# Engineering a nanobody against a bacterial putative acetyltransferase

The target is a putative acetyltransferase from bacteria.

Target sequence: MRRTVRILLDDPSDPEVAGFLEEHLADVERTSPPDSRHALDIAGLLRPDITFWTARAGAELLGCGALKELDHRHGEIKSMRSSQRHARTGVATRLLRHLIDTARERGYHRLSLETGSAEFFRPARALYLKHGFEHCAPFGDYAQDPNSVYMTLVL

Starting nanobody, numbered sequentially rather than by an antibody scheme: EVQLVESGGGVVQPGGSLRLSCAASGFTISDYNMYWYRQAAGIERELIASIIKGYPTVYVDSVKGRFTISRDNSENTMYLQMNSLRAEDTGLYYCTAKRFPKGGDRVTLYDYWGQGTLVTVSS

In silico complex, binder last:
């Protein structure tokens, strides 16, 4: 039996949401102190140019994603996450479609993202490719980084 | 009616100090995340400082160690203390407030931008 998934506006500073984000960060961190890095990453999501959503089934947090306005025609996807306990529920696809639809409604001509080059991020890269994203050069304030892959979608 | 009014700008020599104020009316600042932006001539506005309850204050690298963001909830006012001012700090300074909605659509505030307060650092 399938549970209804809702995508709702949410607050990255809410303790439940911050804990969900911290779990994901711990999975990818190697050298930096988790507390310090986690706090700074959350503060970065609390900028005025960020809109943040969670995907939930009832009260259960299944995933999240954010949209940052780089300029009036260009958005950036930030903090795409989905629960590993609920892999294969299509939450990442639903969140990505929601972000793309929102970008179109806002009149953006382009939607871009940065993700990791490591094997851990291969499923995310595949998801973006499936939805028409293409590899691109670094955008905005990003610089070339061997640990990063940059992707973009013309809307 | 929501209002944010910046004040405290002026002309100062390099190395000097200024304290900017952002007085809020129509809402309670303790419920909001508060921010300072600056805009130099010919450049897009830059977010320079953020104050968010329960999280460390955030500063752009060019102002770290020189600027301090703070707020006084009893006066419903946010401040930016600017020390060791440099010529590149010259610009129009704006404050703004934002609250992230939870569980629905409650956001009725957009970025409120006053006229700004001008800071000129002249050598």
């Amino acid at each position: 039996m399938r549970r209804t998934v809702r995508i709702l506006l949410d607050d990255p500073s809410d303790p439940e949401v911050a804990g969900f984000l911290e779990e994901h960060l711990a999975d990818v961190e190697r050298t930096s102190p988790p507390d310090s890095r986690h706090a700074l990453d959350i503060a970065g999501l609390l900028r005025p140019d960020i809109t943040f959503w969670t995907a939930r089934a009832g009260a259960e947090l299944l995933g999240c994603g954010a949209l940052k306005e780089l300029d009036h025609r260009h958005g950036e996807i930030k903090s795409m996450r989905s629960s590993q306990r609920h892999a294969r529920t299509g939450v990442a696809t639903r969140l990505l479609r929601h972000l793309i639809d929102t970008a179109r409604e806002r009149g953006y001509h382009r939607l871009s993202l940065e993700t990791g080059s490591a094997e851990f991020f291969r499923p995310a890269r595949a998801l973006y490719l499936k939805h028409g994203f293409e590899h691109c050069a670094p955008f905005g304030d990003y610089a070339q980084d061997p640990n990063s892959v940059y992707m973009t979608l013309v809307l | 009616e929501v209002q944010l009014v910046e004040s405290g700008g002026g002309v100062v020599q390099p190395g000097g100090s200024l304290r900017l104020s952002c007085a809020a009316s129509g809402f309670t600042i303790s419920d909001y995340n508060m921010y300072w932006y600056r805009q130099a001539a010919g450049i897009e506005r830059e977010l320079i400082a953020s104050i968010i309850k329960g999280y460390p204050t955030v500063y752009v690298d060019s102002v770290k160690g020189r600027f301090t963001i703070s707020r006084d909830n009893s006066e419903n006012t946010m401040y930016l203390q600017m020390n060791s001012l440099r010529a590149e700090d010259t610009g129009l300074y704006y404050c703004t407030a934002k609250r992230f909605p939870k569980g629905g659509d409650r956001v009725t505030l957009y970025d409120y931008w006053g006229q700004g307060t001008l800071v000129t650092v002249s050598s």

All structures and binding outcomes here are computed predictions, not measurements.

## CDR3 and the target segment around Leu9

The first variant combines I52T, K102R, G103S and D105G. In the starting nanobody, our initial reference, Ile52 rests on target Leu46, Lys102 forms salt bridges with target Asp10 and Asp14, Gly103 shares a backbone hydrogen bond with target Leu9, and Asp105 grazes that leucine. Once these mutations are made, the binder is predicted to grip far more loosely. No reliable pose emerges, and no single mutation can be blamed.

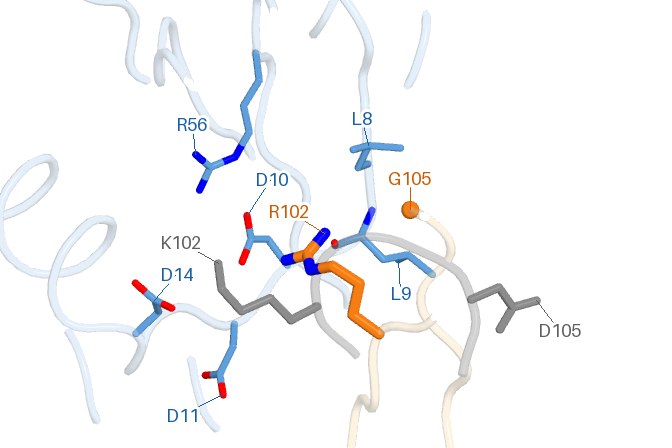
K102R and D105G are overlaid on the reference pose near target Leu9, Asp10 and Asp14, with old side chains gray, new ones orange and target residues blue. Here and below, any dashes link polar atoms that lie close in one sampled model; the text follows the consensus of the predictions, so the two can differ.

V107T alters a CDR3 valine with no steady target contact. The change is predicted to hurt binding severely. The complex cannot be modeled with confidence, and the contacts do not explain why.

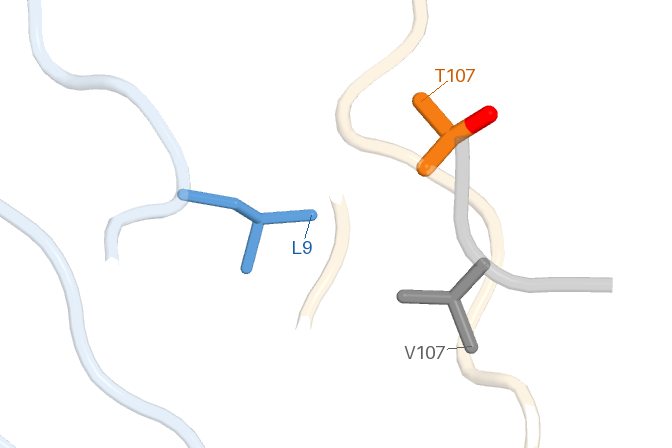
V107T is overlaid on the reference pose beside target Leu9.

## CDR1, CDR2 and the target helix ending at Leu46

Y35F removes the hydroxyl from a CDR1 tyrosine that hydrogen-bonds to the backbone of target Leu46 and lies against target Leu46, Arg47 and Pro48. Compared with the reference, it produces tighter predicted binding and is carried forward. The binder shifts, keeping Phe35 on target Leu46. Binder Asn33 gains a hydrogen bond to target Ser13, binder Leu47 moves from target Arg47 to Ala43, and binder Tyr55 leaves target Ser13 and Ile42. Losing the hydroxyl may free the nanobody to settle more favorably.

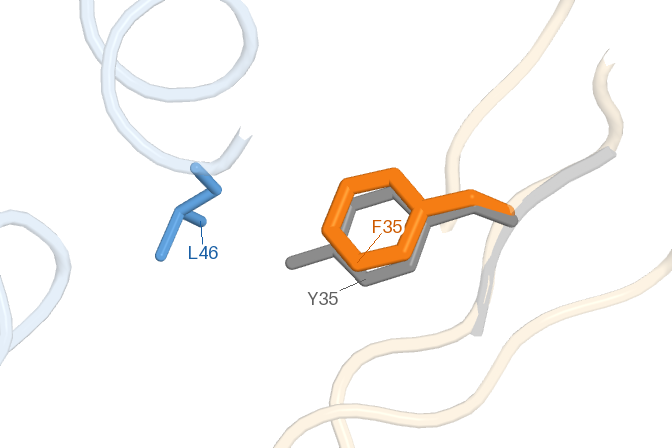
Y35F appears beside target Leu46, with the old binder laid onto the new pose.

Y55W enlarges a CDR2 residue that now touches target His38 and Ala39. It is predicted to leave binding about unchanged, so the reference keeps Tyr55. The tryptophan adds contacts with target Ala18 and Ile42 and a hydrogen bond to the backbone of target Ser13. Losses elsewhere may offset these gains: binder Lys98 and Phe100 no longer lean on target Leu46 and Pro12, respectively.

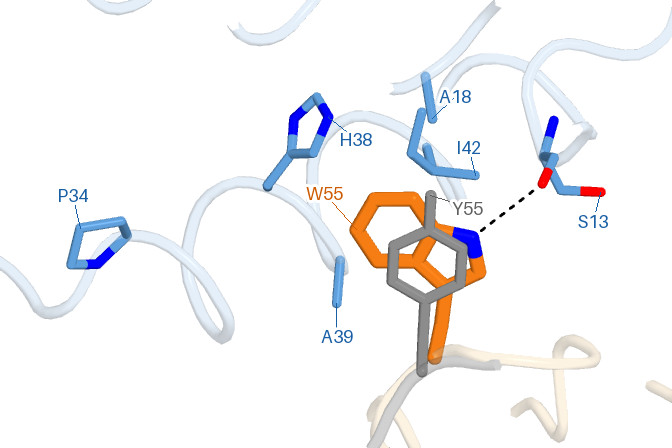
Y55W is shown among target Ser13, Ala18, His38, Ala39 and Ile42.

## CDR3 between target Pro12 and Leu46

The next variant carries G54M, F100R, L109V and D111F. Binder Phe100 sits against target Asp10, Asp11, Pro12 and Leu46, while the other three residues make little or no contact. With these mutations, the binder is expected to hold the target far more loosely, and its placement becomes uncertain. Arginine might suit the aspartates but probably replaces the ring poorly against proline and leucine, although its effect is not isolated.

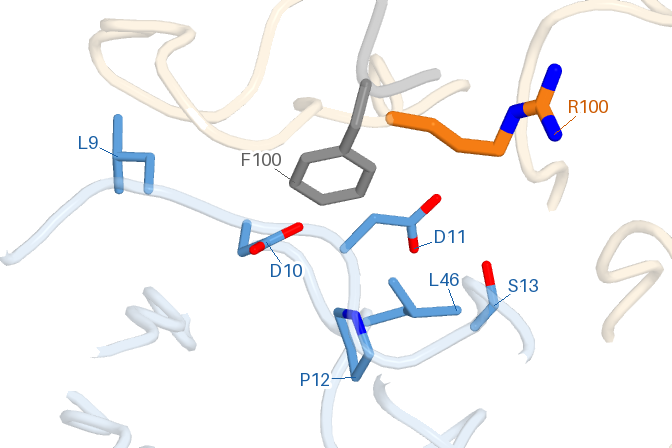
F100R is shown with target Asp10, Asp11, Pro12 and Leu46.

G54L, P56F, K98Y and V107M come together. Binder Lys98 hydrogen-bonds to the backbone of target Leu46, and binder Val107 touches target Leu9 and Asp10; the two CDR2 residues hardly engage. The combination greatly hurts predicted binding and yields no dependable pose. Loss of the lysine's hydrogen bond is one plausible cause.

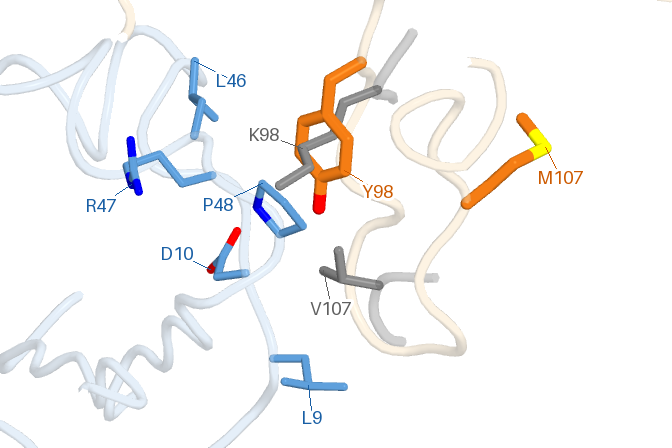
K98Y and V107M are shown with target Leu9, Asp10 and Leu46.

K98L alone replaces that lysine and its link to target Leu46. Relative to the reference, it produces far looser modeled binding, with no convincing complex. Leucine offers hydrocarbon but no side-chain donor, which suggests that the lysine's ammonium group matters as a partner for backbone carbonyl oxygen.

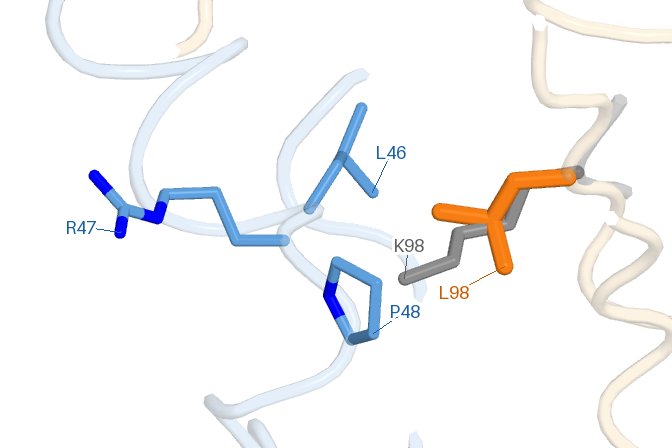
K98L is shown beside target Leu46, Arg47 and Pro48.

## The target surface from Ala43 to Pro48 and its neighbors

Another variant joins I52Y, Y55L, V107T and D111L. Binder Ile52 contacts target Ile42, Ala43 and Leu46, and binder Tyr55 meets target His38 and Ala39. In CDR3, Val107 lies on target Leu9 and Asp10, while Asp111 brushes target Pro48. In the computational screen, this set is predicted to strengthen binding, and it becomes the reference.

The pose shifts. Binder Tyr52 hydrogen-bonds to the backbone of target Ala43, and binder Leu55 rests on the same alanine. Binder Leu111 and Phe35 both meet target Pro48. The new hydrogen bond and the nonpolar cover for the proline plausibly help, but the credit cannot be divided. Notice that V107T, damaging alone in the starting design, is accommodated in this setting.

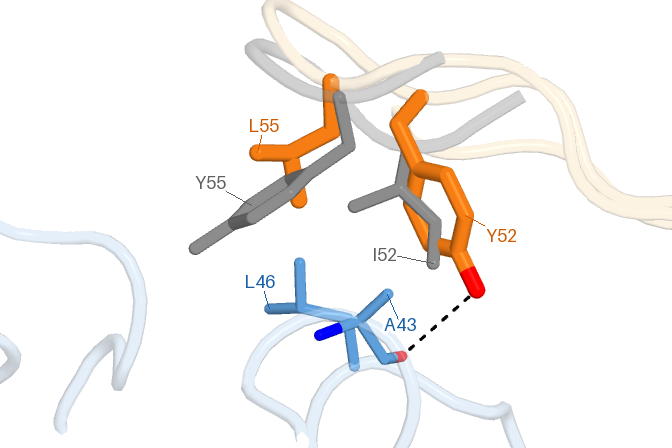
I52Y and Y55L appear near target Ala43 and Leu46, with the old binder laid onto the new pose.

P101S replaces a CDR3 proline that rests on target Leu9. Once it is made, the binder is predicted to grip more tightly, and this variant becomes the reference. The serine has no steady contact, and binder Arg106 loses its hold on target Leu8 and Leu9. However, binder Lys102 gains a salt bridge to target Asp10, while binder Glu44 and Lys98 gain packing against target Asp71 and Leu46, respectively. Removing proline's backbone constraint may let the loop position its other residues better.

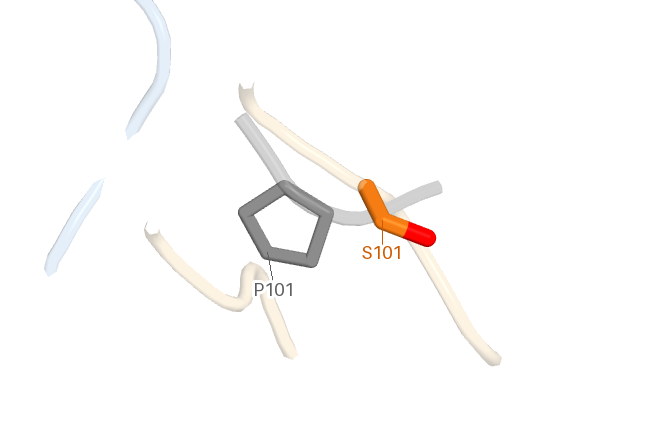
P101S is shown with the old binder laid onto the new pose and no target residue close enough to draw.

N33Y, F35L, Y52E and F100M alter four binder residues. Asn33 skims target Leu46, Phe35 covers target Arg47 and Pro48, Tyr52 bonds to target Ala43, and Phe100 spans target Asp10 to Pro12 and Leu46. The change is computed to hurt binding badly, leaving no trustworthy pose. Removing three aromatic rings at once probably strips away too much packing surface.

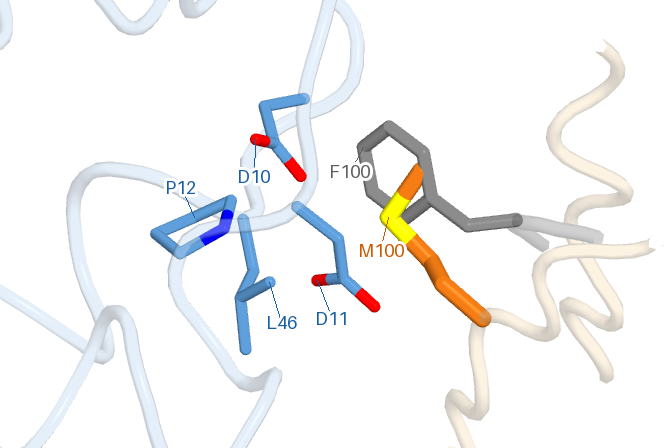
F100M is shown against target Asp10, Asp11, Pro12 and Leu46.

Next come D31S, F35Y, K98P and L111A. Binder Asp31 has no steady contact, binder Phe35 and Leu111 touch target Pro48, and binder Lys98 now hydrogen-bonds to the backbones of target Leu46, Arg47 and Ile50. Against the reference, the set produces far looser predicted binding and no settled pose. Proline cannot supply the lysine's bonds and alanine covers less than leucine, so either could contribute.

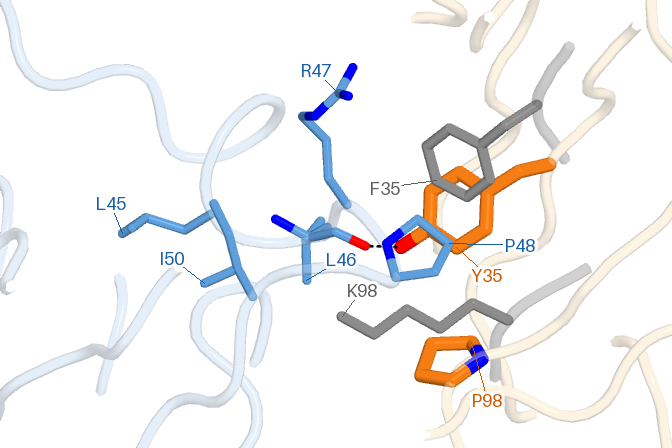
F35Y and K98P are shown near target Leu46, Arg47, Pro48 and Ile50.

Y52W exchanges the tyrosine that hydrogen-bonds to target Ala43 and lies against it and target Leu46. The mutation is predicted to weaken binding sharply. Tryptophan still touches both residues, but the hydrogen bond disappears. The site therefore seems to favor tyrosine's hydroxyl, its smaller size, or both.

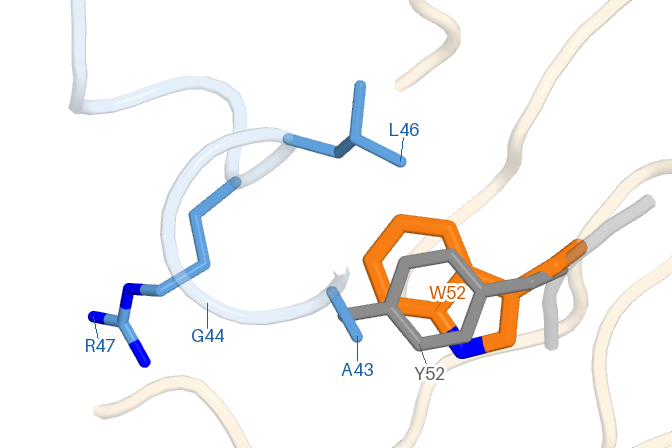
Y52W is shown beside target Ala43, Gly44, Leu46 and Arg47.

N33D puts a negative charge on a CDR1 residue that only grazes target Leu46. With it, the binder is expected to grip about as tightly as the reference, which is retained. Aspartate makes the same marginal contact, probably too slight for the difference to matter.

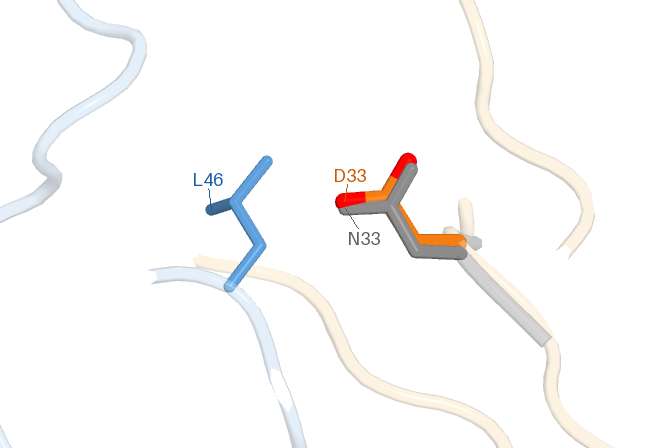
N33D is shown near target Leu46.

Y52R, K98R, L109Y and L111H are introduced together. Binder Tyr52 and Lys98 bond to the target backbone, binder Leu109 brushes target Leu9, and binder Leu111 covers target Pro48. This change greatly hurts modeled binding, and no clear pose results. Arginine can donate hydrogen bonds, but its reach and shape may not suit either site; the other two mutations could also be responsible.

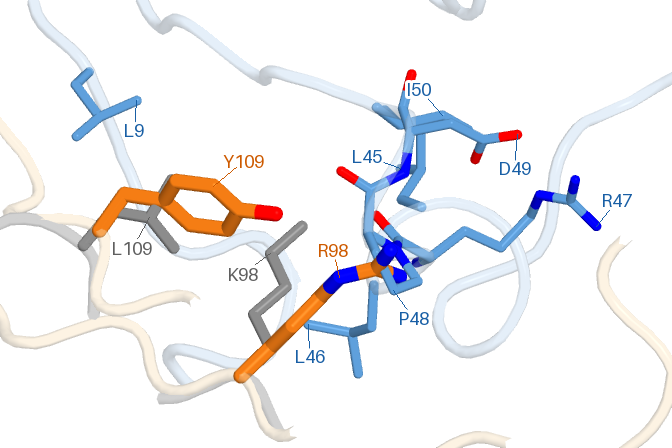
K98R and L109Y are overlaid on the reference pose near target Leu9 and Leu45 through Ile50.

## The rim at target Arg6 and the central contacts

D105Q neutralizes a CDR3 aspartate that forms a salt bridge with target Arg6. It produces roughly equivalent predicted binding, so the reference stands. The glutamine loses the bridge and merely skims target Leu8. The ion pair apparently adds little, perhaps because water competes for both charges.

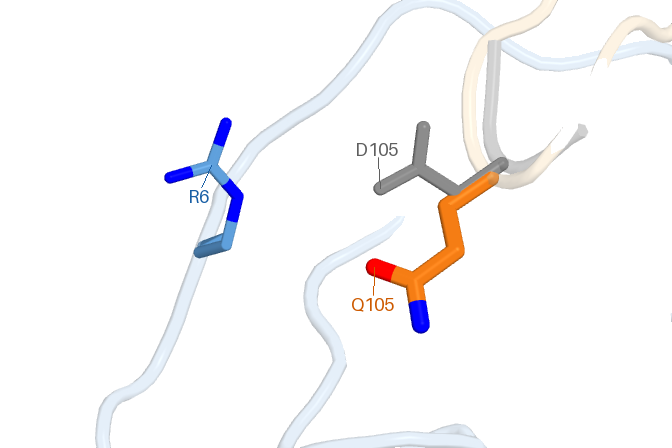
D105Q is shown beside target Arg6.

F35Y, Y52I, K98P and L111A change the two binder residues that bond to the target backbone between Ala43 and Ile50, along with two that touch target Pro48. The screen predicts much weaker binding and cannot place the binder reliably. Neither isoleucine nor proline can make those side-chain hydrogen bonds, a likely but unproven explanation.

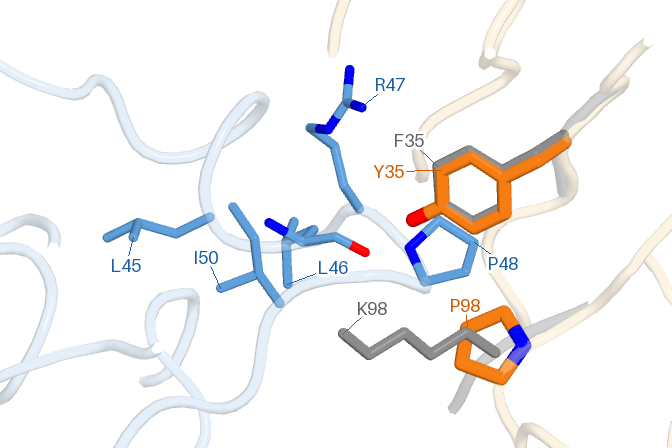
F35Y and K98P are overlaid on the reference pose near target Leu46, Arg47, Pro48 and Ile50.

F100I replaces the ring lying against target Asp10, Asp11, Pro12 and Leu46. Once it is made, the binder is predicted to grip far more loosely. Isoleucine only grazes target Asp11, and the pose shifts. Binder Gly103 and Gly104 gain backbone hydrogen bonds to target Leu9, but binder Lys98 loses its bond to target Leu46. A short, branched side chain seems unable to bridge the target's loop and helix as the ring does.

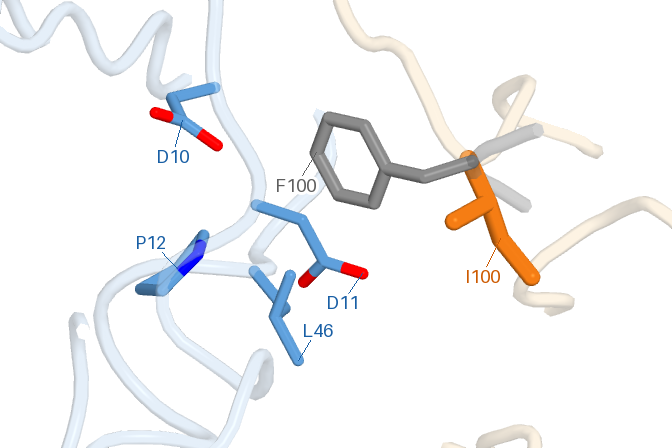
F100I is shown with target Asp10, Asp11, Pro12 and Leu46.

F35M substitutes a flexible chain for the CDR1 ring resting on target Arg47 and Pro48. The change is predicted to hurt binding severely, with no well-defined complex. Because methionine is also nonpolar, the ring's flat, rigid shape is probably what matters.

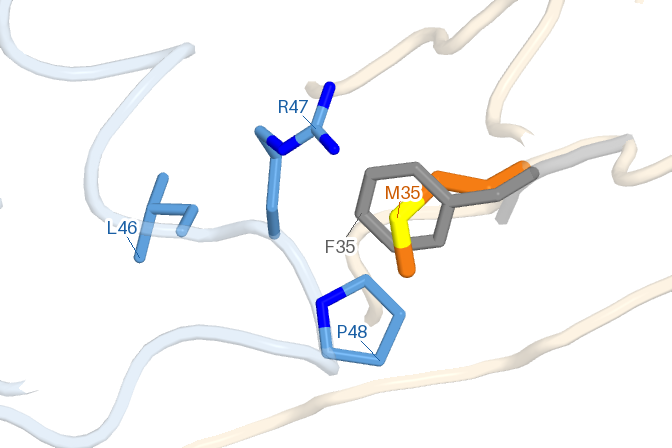
F35M is shown beside target Leu46, Arg47 and Pro48.

## The interface as a whole

The best design is the reference established by P101S. It carries Y35F, I52Y, Y55L, P101S, V107T and D111L, has a confidently modeled interface, and is predicted to bind far better than the starting nanobody.

Final sequence: EVQLVESGGGVVQPGGSLRLSCAASGFTISDYNMFWYRQAAGIERELIASIYKGLPTVYVDSVKGRFTISRDNSENTMYLQMNSLRAEDTGLYYCTAKRFSKGGDRTTLYLYWGQGTLVTVSS

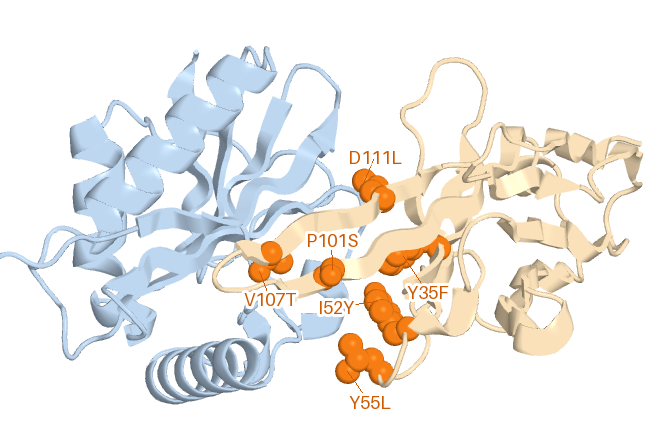
The final complex shows the target in pale blue and the binder in pale orange, with side chains that differ from the start as orange spheres.

The predictions favor a binder that hydrogen-bonds to the target backbone between Ala43 and Ile50, using tyrosine at binder position 52 and lysine at 98. They favor phenylalanine at 100, bridging target Pro12 and Leu46, and at 35, where it joins binder Tyr37, Thr96, Leu111 and Trp113 around target Pro48. Serine is preferred to proline at binder position 101, next to a lysine that pairs with target Asp10 and Asp14.

Binder positions 33 and 105 tolerate the polar replacements tried, and extra bulk at 55 brings no predicted gain. The models argue against replacing binder Lys98, enlarging Tyr52 to tryptophan, or trading the rings at 35 and 100 for nonaromatic side chains, even hydrophobic ones.